A binder for this c-type cytochrome from Pelagibacterium has to solve two chemical problems at once. Part of the site is helical, with acidic and small polar side chains that need partners to replace the water they lose. Beside it runs a loop where greasy side chains sit among glycines and exposed backbone.

The target sequence is: MKTRPHPSKMPHFSSTRRGLGCALVLTGLIAFPAIAQDYGLEGGAIGVEQVERGQQEYLDNCASCHGEDLHSVLSTAPDLTGSVFKYGWAGQTVGAKYNVISATMPAGMGGSLSDQTYIDIVAYILSVNGIATSDDGELPADPEALQSITIAAP

The starting design, a 92-residue minibinder, is: SQTPEELAQELYQKAQAVVASGGDKAKRQENYEAYKKARKKLVREVKDEAKMKAALAKQKAQALANPNLSPEAKKIIVTELPNVYLHFKLKQ

Here is the predicted structure of the unmutated complex.
């Protein structure tokens, strides 16, 4: 796939609308062009099945501290989305994030999951932050290969 | 059937085994799976919140008083007991 992911996010706040936006085909010009606002990956992809595995592993191993919605429920656990993702993940390699997470998480018991499980969790976090999944590729569970994959800011 | 205290003690022992595994990845993963199984059993079998809190508090106190645990092991174990309580609350 040669195109970037295309999230369906509005680029600026929509004005207050209380009319019916889907009333009719009166003017097919109600939709404004959307600006692509999502992150991407350079040099790699996250897989659909990989993200599904990662979701289950995230819920089992991470969500009790980081929240089911990636908004942390503990003051000592960072959010995994929003501004923390923008300023702490964007521009980094996937390998750099994998290395930190696999070495230090779960807190107090870092390194307790398989390499595959850690990268599946990372793929899930990336997908929640708007990186599109792929049908024909996934992140390899190979730390050296992950160093060549960059989380691209929109 | 095991009491809440016995289930919490089993969980505490499994957490120690994960910590003691050090850098042996295969052993660490095996012990972590046993730890998760013990956590799931505790959360499944103890329904009373006050009994859960009491069992976890007792294990925390025993860990802090144990002269055979390093300060690092004490810190890890007492950090994991609150995580068990969070798993209990998520099942509500």
């Amino acid at each position: 796939m040669k195109t970037r992911p295309h999230p369906s996010k509005m680029p600026h706040f929509s004005s207050t609308r209380r009319g019916l936006g889907c009333a009719l085909v009166l003017t097919g010009l109600i939709a404004f062009p959307a600006i692509a606002q999502d992150y991407g990956l350079e040099g790699g992809a996250i897989g659909v099945e990989q993200v599904e595995r990662g979701q289950q592993e995230y819920l089992d191993n991470c969500a009790s501290c980081h929240g089911e919605d990636l908004h942390s429920v503990l003051s000592t656990a960072p959010d995994l989305t929003g501004s923390v993702f923008k300023y702490g993940w964007a521009g980094q390699t996937v390998g750099a994030k994998y290395n930190v997470i696999s070495a230090t998480m779960p807190a107090g018991m870092g390194g307790s999951l398989s390499d595959q499980t850690y990268i599946d969790i990372v793929a899930y976090i990336l997908s929640v932050n708007g990186i599109a999944t792929s049908d024909d590729g996934e992140l390899p569970a190979d730390p050296e290969a992950l160093q060549s994959i960059t989380i691209a800011a929109p | 059937s095991q009491t809440p205290e016995e289930l919490a003690q089993e969980l505490y022992q499994k957490a120690q085994a994960v910590v003691a595994s050090g850098g042996d990845k295969a052993k660490r993963q095996e012990n972590y799976e046993a730890y998760k199984k013990a956590r799931k059993k505790l959360v499944r079998e103890v329904k009373d919140e006050a009994k859960m809190k009491a069992a976890l508090a007792k294990q925390k106190a025993q860990a802090l008083a144990n002269p055979n645990l390093s300060p690092e092991a004490k810190k890890i174990i007492v950090t994991e007991l609150p995580n068990v309580y969070l798993h209990f609350k998520l099942k509500q």

All structures and outcomes here are computed predictions, and none has been checked at the bench.

The binder meets the target mainly through helices 2 and 4. Each design mutates the current lead, meaning the best sequence so far, and is compared with it.

The first design makes Q29K in helix 2, where the glutamine rests against the target's Leu113 and Ser114. This mutation yields a looser predicted binder and is dropped. No reliable bound structure emerges, so the cause is unclear.

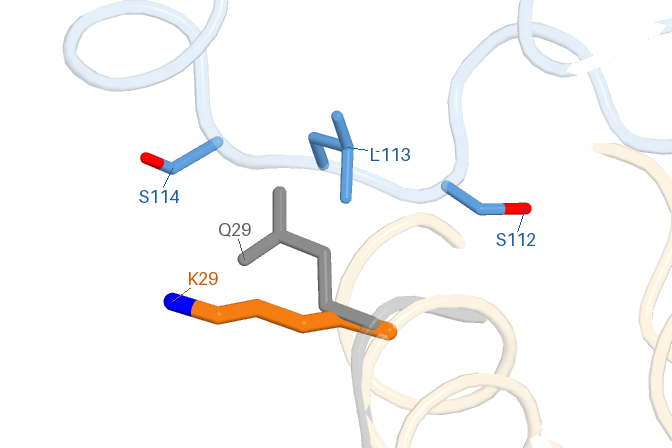
Q29K beside target Ser112, Leu113 and Ser114, with the old side chain gray, the new one orange and target residues blue. Throughout, dashed lines are the polar contacts of just the one model drawn; some don't hold up in repeat predictions, and the text doesn't count them.

Next come Y35R, K36E and H87M together. The binder's Tyr35 touches target Met109, Lys36 forms a salt bridge with target Asp60, and His87 hydrogen-bonds to target Ser64. For this variant, predicted binding strength shrinks sharply, and its placement is uncertain. Glutamate facing aspartate could be repulsive, but the blame cannot be divided among the mutations.

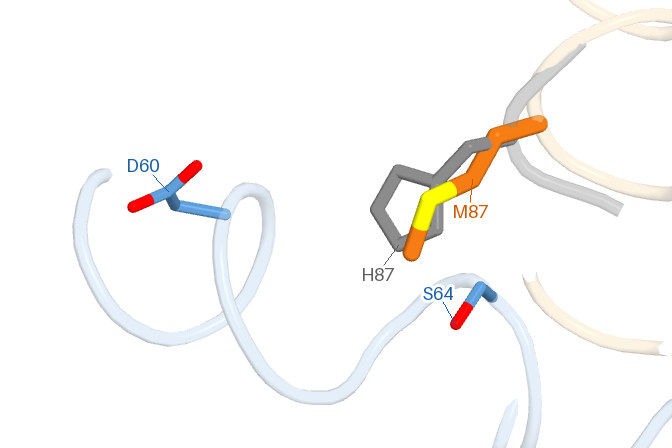
H87M near target Asp60 and Ser64, with the variant laid onto the earlier design's pose.

Y32A changes a helix 2 tyrosine that hydrogen-bonds to the target's Asn61 and nestles among its Pro106, Met109, Ser112 and Leu113. The binder bearing Y32A is expected to engage the target far less tightly than the current lead. It has no dependable docked position, probably because a methyl group cannot fill the space of a ring that spans the target's helix and loop.

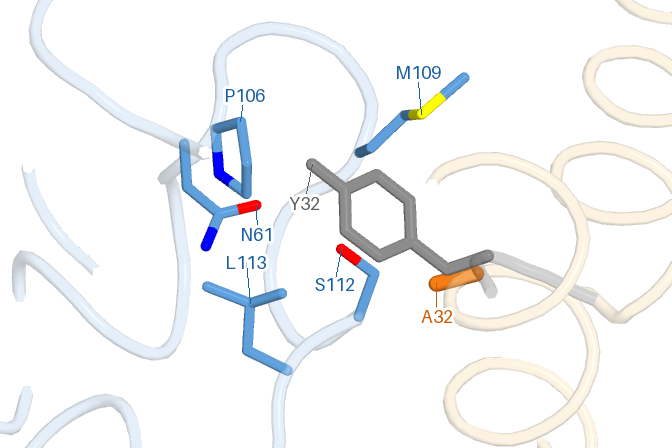
Y32A among target Asn61, Pro106, Met109, Ser112 and Leu113.

E80Q and L90M both fall in helix 4, where Glu80 grazes target Ala107 and Met109, and Leu90 leans on target Ser64. With this pair, the modelled hold tightens greatly, and the design becomes the current lead. Gln80 hydrogen-bonds to the backbone of target Ala107 and lies against Met109, while Met90 covers target Ala63 as well as Ser64. An amide can donate a hydrogen bond to a backbone carbonyl, which a carboxylate cannot, and methionine reaches farther than leucine. Either or both may explain the gain.

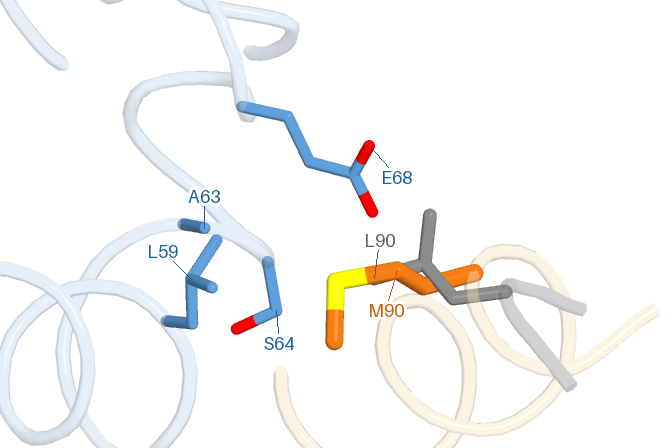
L90M near target Leu59, Ala63, Ser64 and Glu68.

H87K replaces the helix 4 histidine that touches and hydrogen-bonds to target Ser64. Applied to the current lead, it is predicted to yield a looser binder. The lysine bonds to the backbone of target Leu59 instead, and the binder's Lys40 loses a salt bridge with target Asp60. The new bond apparently fails to repay those losses.

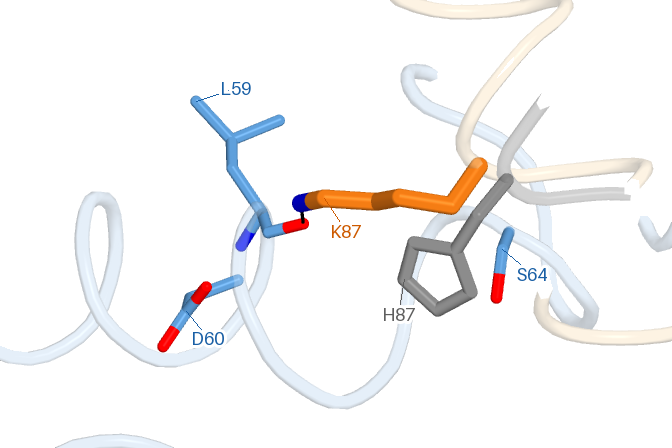
H87K with target Leu59, Asp60 and Ser64.

Another design combines R28Y, Y32R and K36R in helix 2. Arg28 hydrogen-bonds to the target's Ser112 and Gly110 backbone, Tyr32 spans target Asn61 and the loop, and Lys36 now pairs with target Asp60 and Asn61. Computed binding strength falls steeply, leaving no trustworthy complex. Rings and positive charges seem not to be interchangeable here, though no mutation is isolated.

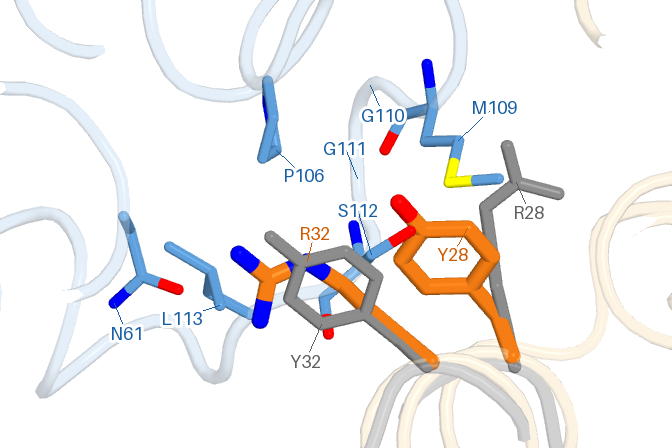
Y32R and R28Y, laid onto the earlier design's pose, near target Asn61, Pro106 and Met109 through Leu113.

V18I, Y32N and M90S alter the helix 1 valine touching target Met109, the tyrosine beside that same residue, and the methionine over target Ala63 and Ser64. This binder is predicted to engage far less tightly than the current lead and cannot be placed with confidence. Lost bulk at binder positions 32 and 90 is a plausible cause, while the effect of V18I is unknown.

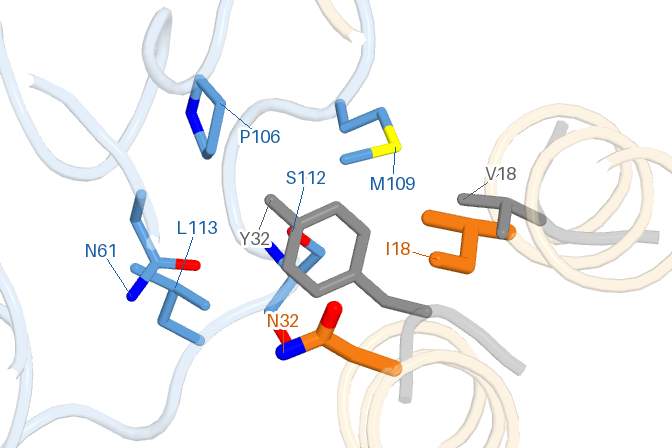
Y32N and V18I with target Asn61, Pro106, Met109, Ser112 and Leu113.

Q29L returns to the glutamine beside target Leu113 and Ser114. With leucine there, the predicted hold is essentially unchanged, and the current lead stays. Leu29 keeps the contact with target Leu113, while the binder's Lys25 trades its salt bridge to target Asp115 for hydrogen bonds to the backbone of Gly111 and Leu113. These shifts may roughly cancel.

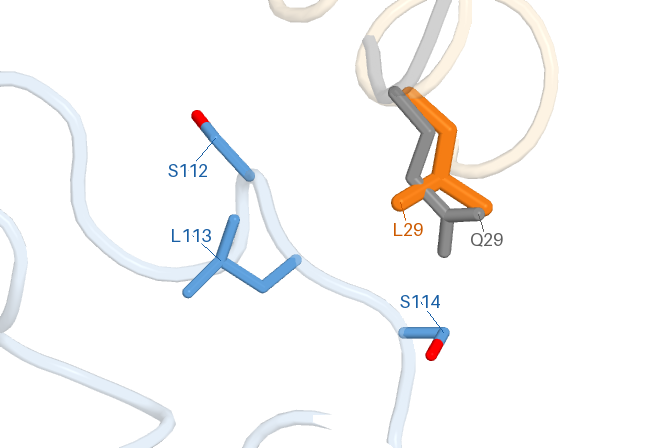
Q29L beside target Ser112, Leu113 and Ser114.

Y32Q puts an amide in place of the ring lying between target Asn61 and the loop around Met109. The mutation yields a much looser predicted binder, with no well-defined bound arrangement. Glutamine can form hydrogen bonds, so what it lacks is probably tyrosine's reach and broad aromatic face.

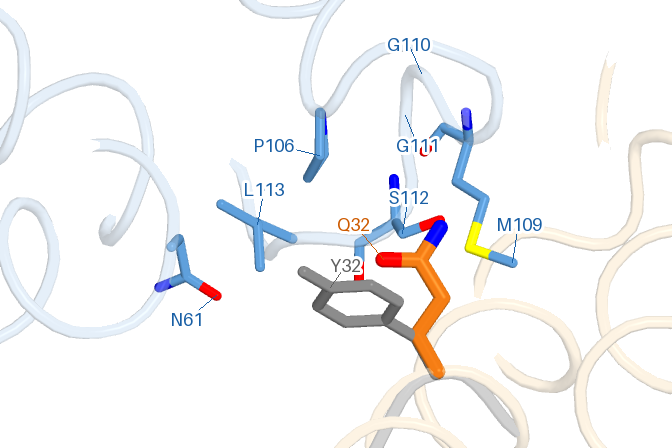
Y32Q, laid onto the earlier design's pose, with target Asn61, Pro106 and Met109 through Leu113.

P82F changes a helix 4 proline that has no consistent contact with the target. For this variant, predicted binding strength grows, and it becomes the current lead. Phe82 only brushes target Leu74. Elsewhere, the binder's Gln29 gains contact with target Ser112 and a hydrogen bond to the Leu113 backbone, while binder Tyr35 leaves target Met109. Proline lacks the backbone NH that helices rely on, so a more regular helix may matter as much as the new ring.

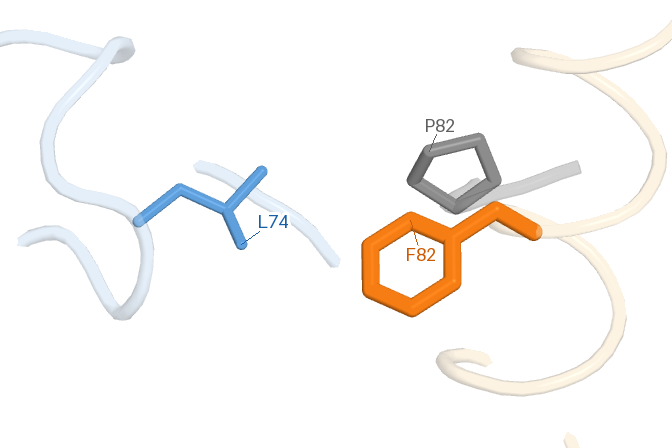
P82F beside target Leu74.

N83I replaces the neighboring asparagine, which hydrogen-bonds to target Ser64. The binder bearing it is expected to engage more tightly and takes over as the current lead. Ile83 skims target Ser64, Cys65 and Ala107. The binder's Tyr35 returns to target Met109, and its Lys36 loses the bond to target Asn61. These contacts do not clearly explain the gain, although isoleucine suits a helix better and is easier to remove from water.

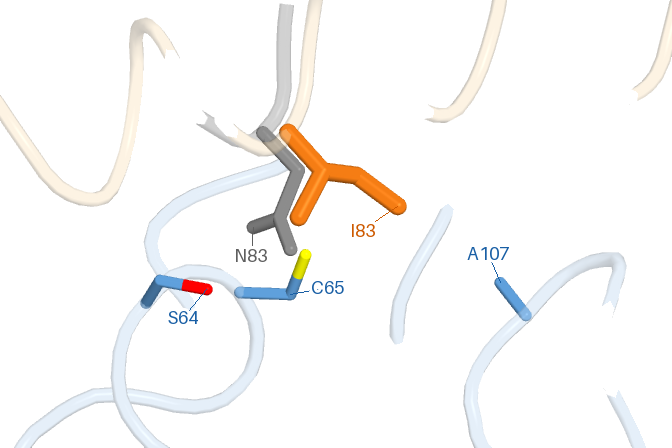
N83I near target Ser64, Cys65 and Ala107.

H87Y substitutes a larger ring for the histidine bonded to target Ser64. The computed hold stays about the same, so the mutation is not adopted here. Tyr87 lies against that serine without a hydrogen bond, and among other shifts, target Asn61 switches partners from binder Tyr32 to Lys36. Covering the serine with a ring may matter more than bonding to it.

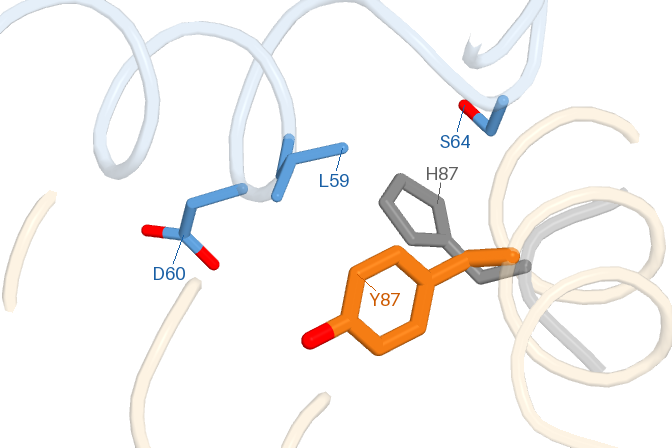
H87Y with target Leu59, Asp60 and Ser64.

V18S, R28K and F82L are spread over three helices. The binder's Val18 touches target Met109, Arg28 bonds to target Ser112 and the Gly110 backbone, and Phe82 now rests on target Leu74. Together they yield a much looser predicted binder. Ser18 still meets target Met109, and Lys28 keeps the backbone bond but leaves target Ser112 for Gly111. Leu82 makes no lasting contact, and binder Lys36 exchanges a salt bridge with target Glu57 for a hydrogen bond to Asn61. The shorter side chains at 28 and 82 may fall short of their partners, though no single mutation can be blamed.

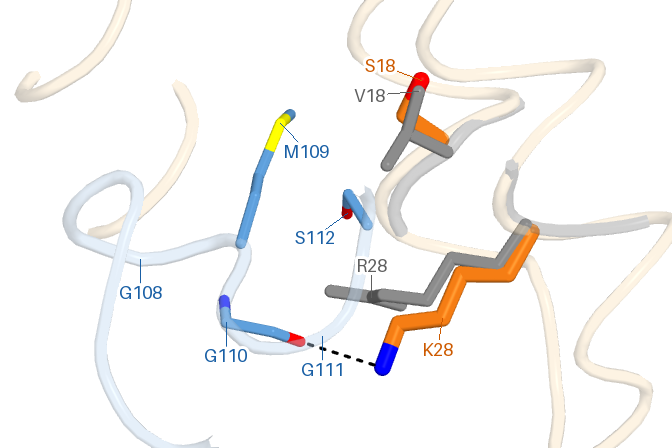
R28K and V18S beside the target loop from Gly108 through Ser112.

The next design joins N31A and T79L with H87Y. Neither Asn31 in helix 2 nor Thr79 in helix 4 has a lasting target contact, while His87 bonds to target Ser64. For this variant, predicted binding strength grows, and all three mutations enter the current lead. Leu79 reaches target Ala107, Tyr87 covers target Ser64, and Ile83 settles against target Cys65, while Ala31 stays clear of the interface. Since H87Y alone changes little, the leucine contact or better helix-forming residues at 31 and 79 may be responsible.

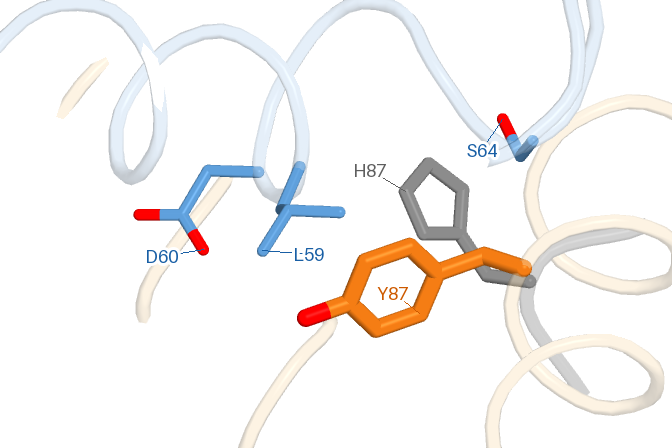
H87Y near target Leu59, Asp60 and Ser64.

Q80R, I83T and M90V all lie in helix 4. Gln80 bonds to the target's Ala107 backbone and touches its Met109, Ile83 sits against target Cys65, and Met90 stretches across target Ala63, Ser64 and Glu68. The binder bearing these mutations is expected to engage far less tightly than the current lead. Arg80 keeps the old contacts and adds target Pro106, and Thr83 still meets the cysteine, but Val90 retains only target Glu68. The binder's Arg28 also loses its bond to target Ser112. Poorer coverage of the target helix may contribute, as may the added charge and polarity.

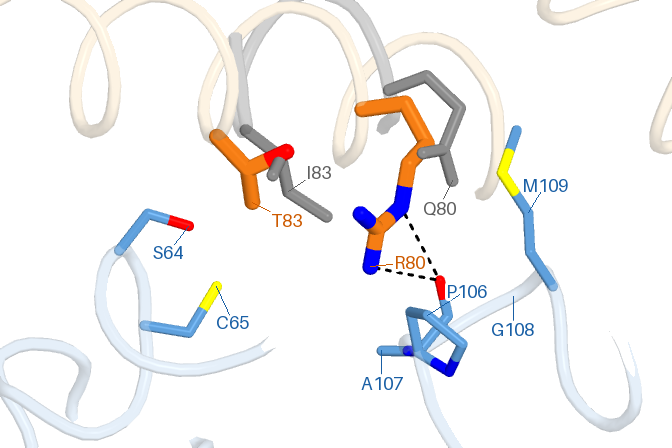
Q80R and I83T with target Ser64, Cys65 and Pro106 through Met109.

The best design overall carries N31A, T79L, E80Q, P82F, N83I, H87Y and L90M. It is predicted to bind far more tightly than the start, with a confidently modelled interface.

Its sequence is: SQTPEELAQELYQKAQAVVASGGDKAKRQEAYEAYKKARKKLVREVKDEAKMKAALAKQKAQALANPNLSPEAKKIIVLQLFIVYLYFKMKQ

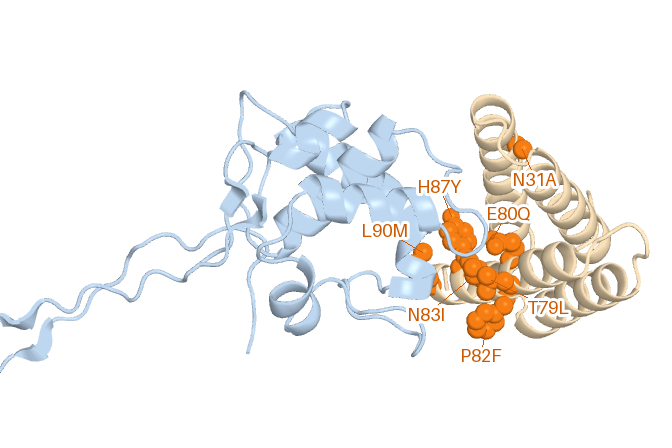
The whole final complex, with the target pale blue, the binder pale orange and the side chains that differ from the start as orange spheres.

For this target, the predictions favor a tyrosine at binder position 32, bridging target Asn61 and the greasy loop around Met109. Around it, they favor positive side chains on helix 2: Arg28 bonding to that loop, and Lys25, Lys36 and Lys40 facing target Asp115, Glu57 and Asp60. On helix 4 they favor a neutral hydrogen-bond donor at 80, hydrophobic residues at 79, 82 and 83, a ring at 87 and a long, flexible side chain at 90, though several of these preferences rest on combined mutations. They argue against losing the ring at 32, putting lysine at 29 or 87, or leaving proline at 82, and more tentatively against shortening 28 or 90 or placing an acid opposite the target's acidic helix.